# Editing a nanobody against a bacterial DUF192 domain-containing protein

Target: MLIIFNIILSFLALAKDMQFPTCRLMVADTQEEREKGLMGYRYLVGYDGMVFVYKDKRIRHFWNKNTYLELDLYWIEGNKLVGRSYLPPVDKAGIVIVSSPKPVDAVVELIKDRRCVYKGILLSP

Starting nanobody (both chains are numbered sequentially): QVQLQESGGGLEQPGGSLRLSCATSGVIISGRNMGWYRQAPGKQRELVATFYPSGGIEYADFVEGRFTISRDNAKNTVYLQMNGLRPEDTAVYYCHASDGYDPREIDELYWGQGTQVTVSS

Structure prediction before any mutation:
């Protein structure tokens, strides 16, 4: 049944092509979700990172406590990228703190060197 | 108004000792992360030692038992006793206060202006 085997291979090729569009982000829009973040993960399957969503704009501070992923962090005010930070894996560099350069209402963490379009904003290394 | 003021930095020889002090005002220290971070040229600011809100203490791995954090609540002062100093301990040392237990985000964060510690090679 060569036709069935070719259909399966075509479906797998379609799945790989879908990996080239925009990223997939977990969403943390409650206090409980934001407090947990990406802590404990050693790698992500099916996701490129996490977006932290807030109702208000504040200077925000993130750290890598209990966080083993290597992360690029993007500070977002409304629909504008306003800054970028880096969080090393805690077991490689110890605990560090990074802060937004101005009040923000969203923060995107991506696995290092990944790219994402979030609300029309290009997030790249 | 929260203010953190470090003192006690300076030049020391390898194997020497320094005691850093951080006088605080405008913040209740027992309910917060309170402690010390350091930043060497070209590096990120990294934890050295902290009290957690629970009263627990954490030291960075590089401390290797050489430093001791302590506090005097009556004086609103946090200390870092630094023994067995090494050239790689050369950095600006910052007093730090923040809220939060183990959350990914820190809601309030305060830094002192820093005190230079230099250990000759």
């Amino acid at each position: 049944m060569l036709i069935i085997f070719n259909i399966i291979l075509s479906f797998l090729a379609l799945a790989k092509d879908m990996q080239f569009p925009t990223c997939r982000l977990m969403v943390a829009d409650t206090q409980e979700e934001r407090e947990k973040g990406l802590m404990g993960y050693r790698y992500l399957v099916g996701y490129d990172g996490m977006v932290f969503v807030y109702k208000d704009k504040r200077i925000r501070h993130f750290w890598n406590k209990n966080t083993y992923l290597e992360l690029d962090l993007y500070w977002i005010e409304g629909n504008k990228l306003v800054g970028r930070s880096y969080l090393p894996p805690v077991d490689k560099a110890g605990i560090v703190i990074v802060s937004s350069p101005k009040p923000v209402d969203a923060v995107v963490e991506l696995i290092k060197d990944r790219r994402c379009v979030y609300k029309g904003i290009l997030l790249s290394p | 108004q929260v203010q953190l003021q470090e003192s006690g930095g300076g030049l020391e020889q390898p194997g020497g000792s320094l005691r850093l002090s951080c006088a605080t005002s405008g913040v209740i220290i027992s309910g917060r992360n309170m402690g010390w971070y350091r930043q060497a040229p070209g590096k990120q600011r990294e934890l050295v030692a902290t009290f957690y809100p629970s009263g627990g203490i954490e030291y960075a791995d590089f401390v290797e038992g050489r430093f001791t954090i302590s506090r005097d609540n009556a004086k609103n002062t946090v200390y870092l006793q630094m023994n067995g100093l090494r050239p790689e301990d050369t950095a600006v040392y910052y007093c730090h206060a923040s809220d939060g237990y183990d959350p990914r985000e820190i809601d309030e964060l305060y830094w002192g202006q820093g005190t230079q510690v230099t250990v000759s090679s």

All structures and outcomes here are computer predictions, not laboratory measurements.

## 1. D102->G

D102, in the binder's CDR3 loop, lies against target K65 and forms a salt bridge with it. Were the binder to carry D102->G, how would it fare against the starting design?

Result: Likely better, and this mutant becomes the working design. G102 hydrogen-bonds to target W63 through its backbone, while binder Y101 and P103 gain contact with target W63 and M39, respectively. Glycine's flexibility may let the loop settle in a way that outweighs the lost salt bridge.

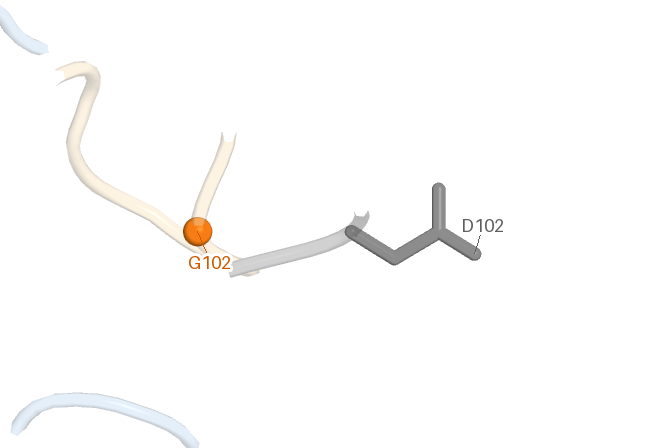
D102->G with the old binder overlaid on the new pose, old side chain gray and new orange; target residues, blue in these close-ups, are too distant to appear. Only one of the repeated predictions is pictured each time, with dashes for its possible hydrogen bonds; some don't hold up in repeat predictions, and the text doesn't count them.

## 2. G102->Q/L109->K

In CDR3, G102 bonds to target W63, and L109 rests on target H61 and I97. Following G102->Q/L109->K, how does binding compare with the working design's?

Result: It is predicted to be far worse, with no reliable docking. Glutamine may crowd the loop, or lysine may bring charge to a hydrophobic contact; the pair cannot tell us which.

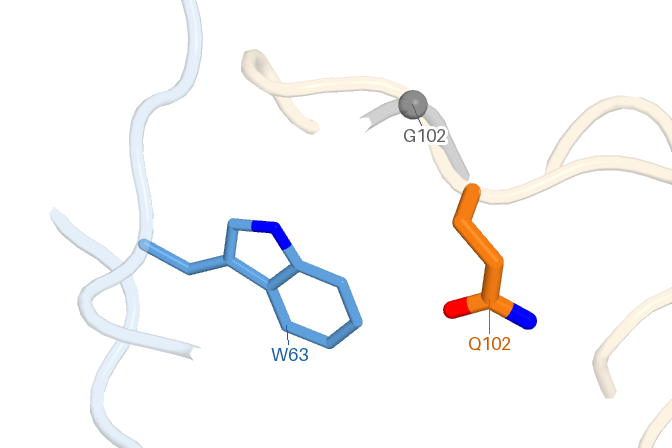
G102->Q overlaid on the earlier pose, beside target W63.

## 3. E105->Q/I106->N

Binder E105 forms a salt bridge with target R60, hydrogen-bonds to Y54 and touches F62. Binder I106 pairs backbones with target H61 and leans on W63 and I97. Should we worry about E105->Q/I106->N?

Result: Yes, binding is predicted to worsen greatly, and the model cannot place the binder with confidence. Losing a charge and a hydrophobic contact together could both contribute.

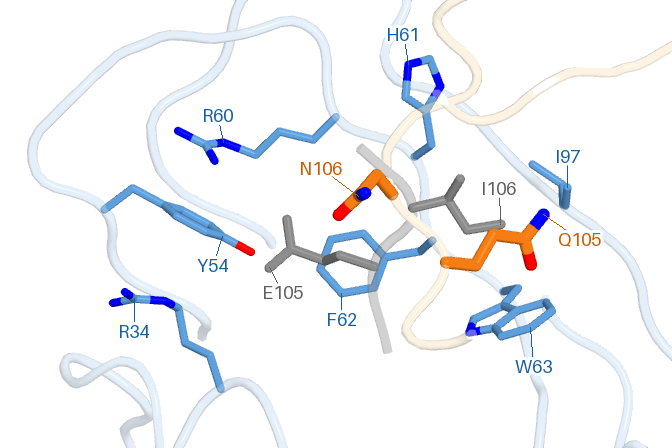
E105->Q/I106->N overlaid on the earlier pose, near target Y54, R60, H61, W63 and I97.

## 4. E58->L/R104->L

E58, in CDR2, forms a salt bridge with target K65. R104, in CDR3, forms one with target E109, touches M39 and hydrogen-bonds to the W63 backbone. How would the binder fare with E58->L/R104->L?

Result: Likely far worse than the working design. No dependable complex emerges, plausibly because leucine can sustain neither salt bridge.

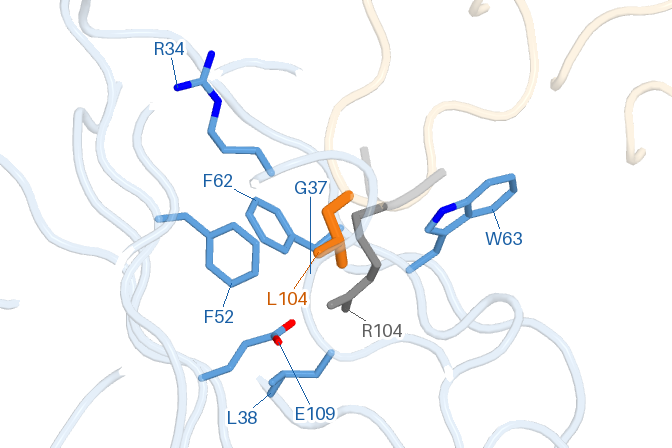
R104->L among target residues including F52, F62, W63 and E109.

## 5. G102->Y

Binder G102 contacts target W63 through its backbone. Following G102->Y alone, how does the binder compare with the working design?

Result: It is expected to bind worse. The bond to W63 survives and binder R104 gains contact with target G37, so the contacts do not explain the decline. A bulky residue may restrict the loop.

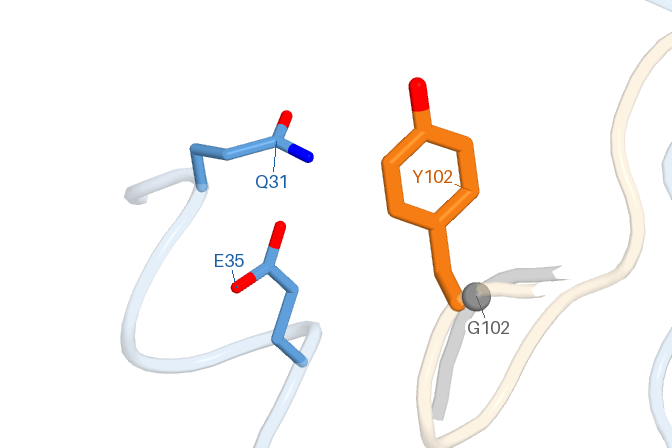
G102->Y near target Q31 and E35.

## 6. I106->Y

Binder I106 sits against target W63 and I97, its backbone paired with H61 in a target strand. Is I106->Y cause for concern?

Result: Yes, predicted binding falls sharply and the pose becomes uncertain. Tyrosine's long, polar-tipped ring probably fits poorly where compact isoleucine sits.

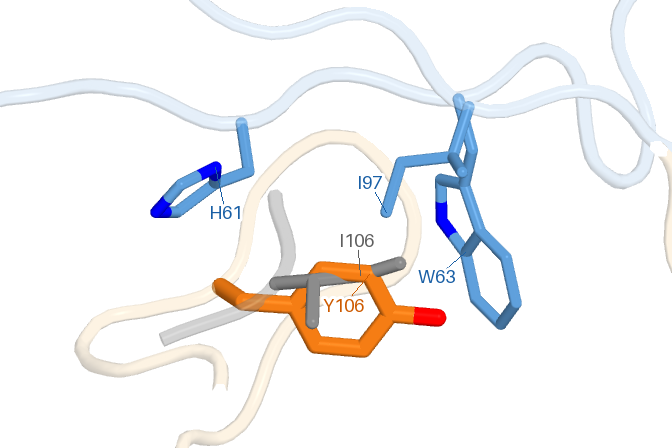
I106->Y with target H61, W63 and I97.

## 7. Y101->F

Y101, in CDR3, lies against target W63. Were the binder to carry Y101->F, which removes only a hydroxyl, how would it fare?

Result: Likely worse than the working design. F101 keeps no consistent contact with the target. The hydroxyl may help position the ring, although no hydrogen bond from it to the target is seen.

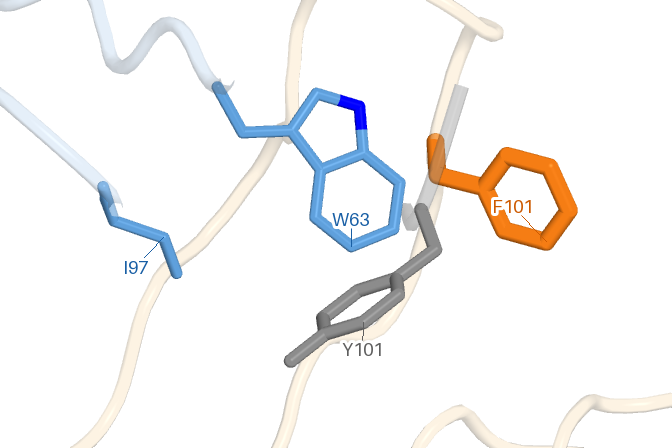
Y101->F near target W63 and I97.

## 8. L109->F

Binder L109 covers target H61 and I97. Following L109->F, how does binding compare with the working design's?

Result: It is predicted to be much weaker, without a trustworthy pose. Phenylalanine is also hydrophobic, so shape seems to matter here as well as polarity.

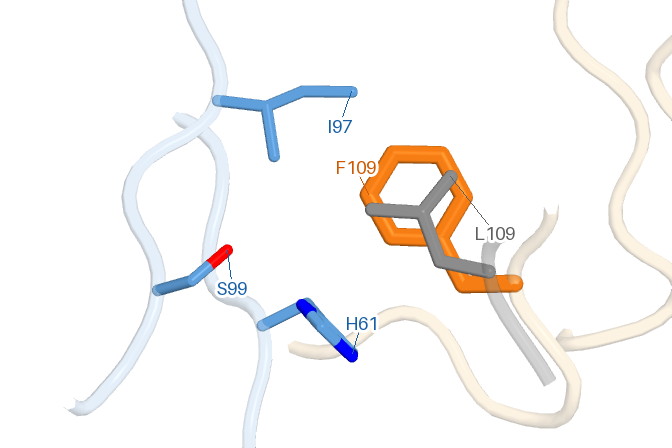
L109->F with target H61, I97 and S99.

## 9. R104->W

Binder R104 reaches past target M39 to pair with E109, and bonds to the W63 backbone. Should R104->W worry us?

Result: Yes, a large loss of binding is predicted, with no convincing docking. Tryptophan offers a broad surface but no positive charge for target E109, which may be the cost.

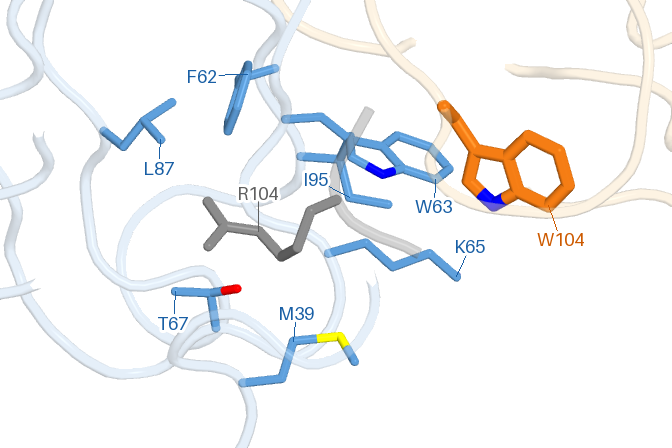
R104->W overlaid on the earlier pose, near target M39, F62, W63 and T67.

## 10. R104->K/E105->S

Binder R104 and E105 form salt bridges with target E109 and R60, respectively. How would a binder carrying R104->K/E105->S fare?

Result: Likely far worse than the working design, and its placement is unreliable. Lysine keeps the charge but lacks arginine's flat hydrogen-bonding head, while serine is short and neutral. Either could be responsible.

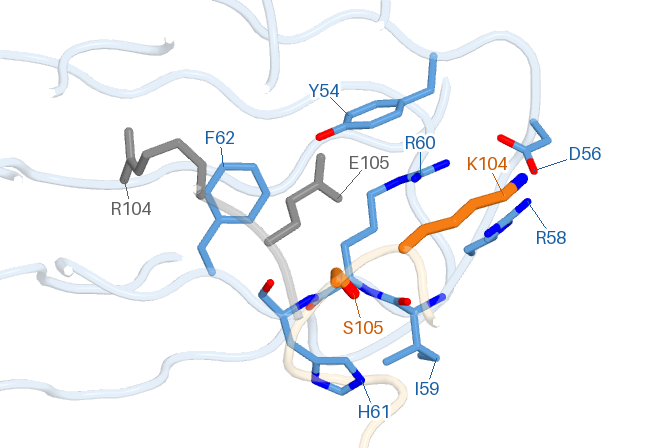
R104->K/E105->S overlaid on the earlier pose, near target Y54, R60, H61 and F62.

## 11. R104->N

Binder R104 engages target M39, W63 and E109. Following R104->N, which keeps a polar side chain, how does the binder compare?

Result: It is expected to bind far worse than the working design, and no clear pose forms. Asparagine can hydrogen-bond, but it is neutral and probably too short to reach target E109.

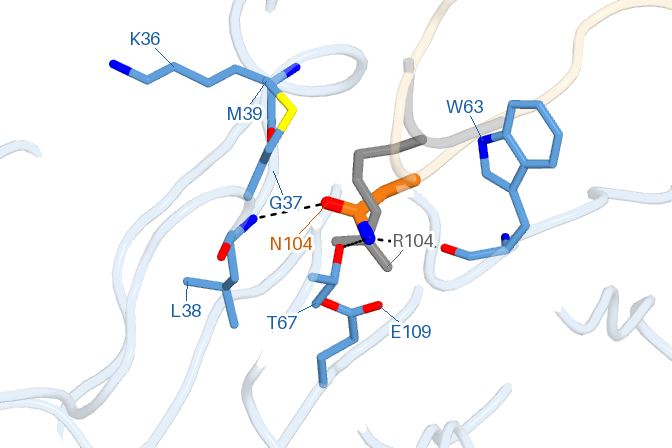
R104->N with target M39, W63, T67 and E109.

## 12. E58->D

Binder E58 pairs with target K65. Need we worry about E58->D, which keeps the charge and shortens the side chain by one carbon?

Result: Yes, binding is predicted to drop steeply. D58 only grazes K65, suggesting that this salt bridge needs glutamate's full reach.

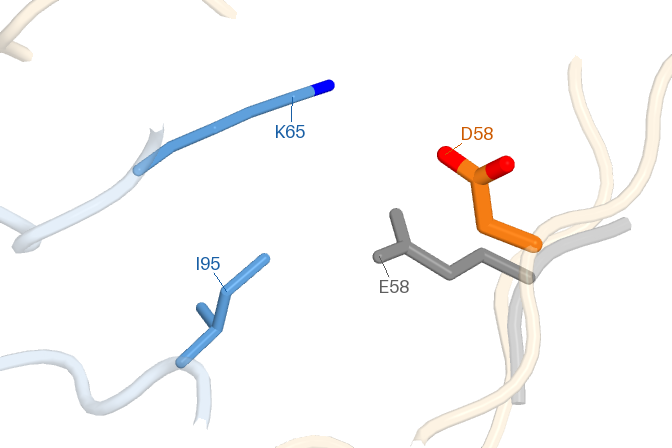
E58->D near target K65 and I95.

## 13. R104->M/I106->H

Binder R104 pairs with target E109, and binder I106 nestles against target W63 and I97. Were the binder to carry R104->M/I106->H, how would it fare?

Result: Likely much worse than the working design, with the docking left unresolved. Methionine offers length without charge, and histidine puts a polar ring at a hydrophobic contact. Their effects cannot be separated.

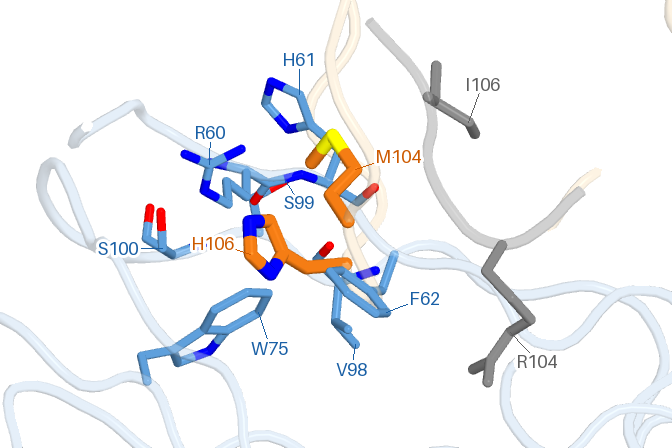
R104->M/I106->H overlaid on the earlier pose, near target R60, H61, F62 and V98.

## 14. R104->T/E105->L

Binder R104 and E105 meet opposite charges at target E109 and R60, and E105 also bonds to target Y54. Following R104->T/E105->L, how does binding compare?

Result: It is predicted to be far below the working design's. The model finds no secure arrangement, perhaps because both charge pairs disappear.

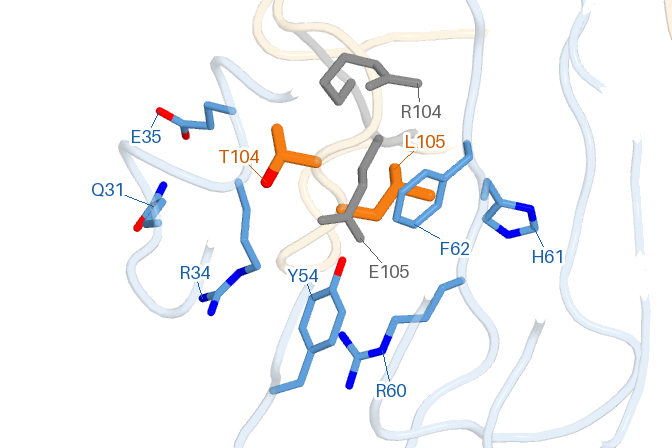
R104->T/E105->L near target R34, E35, Y54, R60 and F62.

## 15. I106->R

Binder I106 supplies a nonpolar surface to target W63 and I97. Is I106->R a reason to worry?

Result: Yes, predicted binding worsens greatly and the pose is in doubt. A long, charged side chain probably suits this spot poorly, echoing tyrosine's apparent misfit.

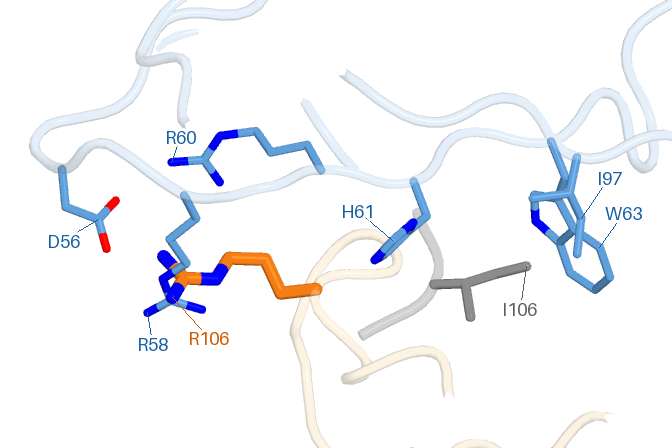
I106->R overlaid on the earlier pose, near target R60, H61, W63 and I97.

## 16. G102->S/P103->G

Binder G102 and P103 both bond to target W63 through their backbones, and P103 touches target E35 and M39. How would the binder fare with G102->S/P103->G?

Result: Likely better, and this mutant becomes the working design. S102 hydrogen-bonds to target E35, and G103 keeps the bond to W63. Binder R104 gains a backbone bond with target E35 and contact with F52 and F62. Serine's hydroxyl and the freedom of glycine may together seat the loop better, though neither edit is tested alone.

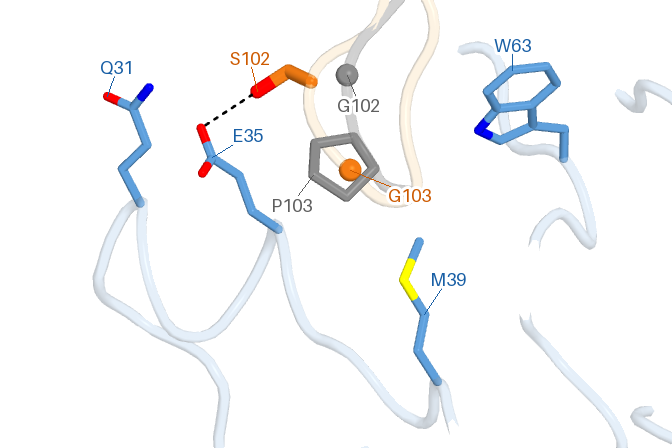
G102->S/P103->G with target Q31, E35, M39 and W63.

## 17. M34->I/G100->T

Neither M34 in CDR1 nor G100 in CDR3 touches the target consistently. Following M34->I/G100->T, how does the binder compare with the new working design?

Result: It is expected to bind worse. I34 stays clear of the target and T100 gains contact with target W63, but binder S102 loses its bond to target E35. Either edit might shift the loop indirectly.

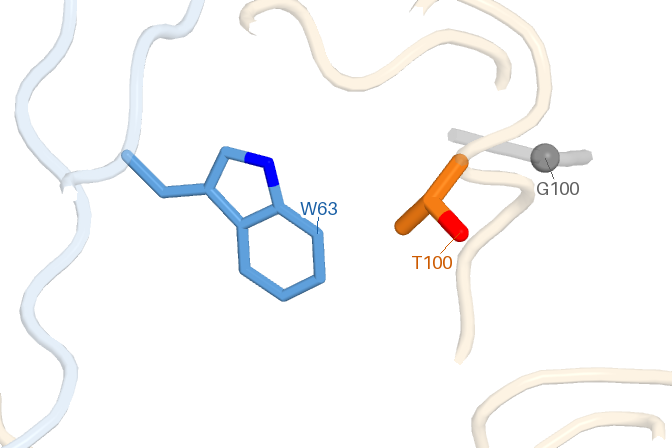
G100->T beside target W63.

## 18. S102->H/R104->W

Binder S102 bonds to target E35. Binder R104 now lies among target M39, F52 and F62, bonding to E35, W63 and T67 and pairing with E109. Should we worry about S102->H/R104->W?

Result: Yes, binding is predicted to worsen, although this time a tryptophan mutant holds a pose. H102 merely rests on target E35. W104 bonds to the backbones of target R34 and W63 and fills the space by M39, F52, F62 and L87, but the salt bridge is gone. Binder Y52 also loses its bond to target K65. Added packing apparently cannot replace the polar bonds.

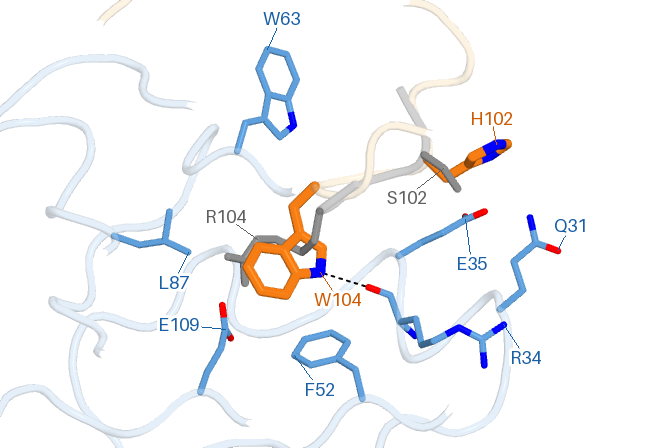
S102->H/R104->W with target R34, E35, F52, W63, L87 and E109.

## What this target wants from a binder

The best design is mutant 16, which differs from the start by D102->S/P103->G. It is predicted to bind far better than the start, with moderate confidence in the modelled interface.

Its sequence: QVQLQESGGGLEQPGGSLRLSCATSGVIISGRNMGWYRQAPGKQRELVATFYPSGGIEYADFVEGRFTISRDNAKNTVYLQMNGLRPEDTAVYYCHASDGYSGREIDELYWGQGTQVTVSS

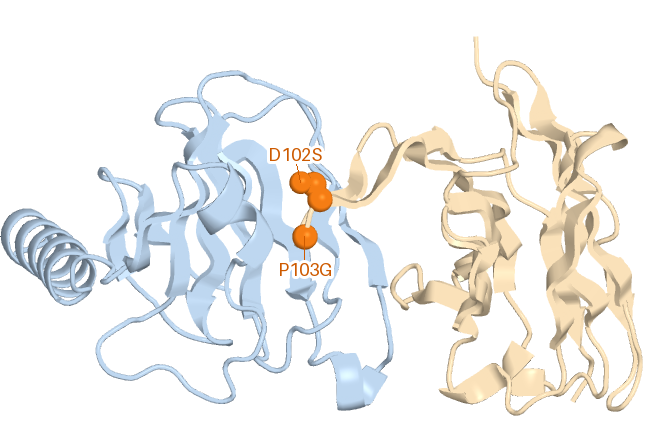
The whole final complex, target pale blue and binder pale orange, with side chains that differ from the start as orange spheres.

The predictions favor a CDR3 that runs along the target's H61 to W63 strand. Binder position 104 prefers arginine, which combines packing with a salt bridge to target E109. Position 106 prefers isoleucine against target W63 and I97, and position 109 prefers leucine by target H61. Glutamate at 105 complements target R60 and Y54, although it is only ever changed alongside another residue.

Small residues are favored at binder 102 and 103, with serine and glycine the best pair tried, and tyrosine at 101 beats phenylalanine. In CDR2, glutamate at 58 reaches target K65, which binder Y52 also bonds. Binder framework residues Y37, Q44, R45, L47 and W111 contact the target's I95 to I97 stretch, but are untested.

The predictions argue against replacing binder R104, shortening E58, or adding bulk at 102, 106 or 109. Keeping a residue's charge or hydrophobicity is not enough here, since reach and shape appear to matter too.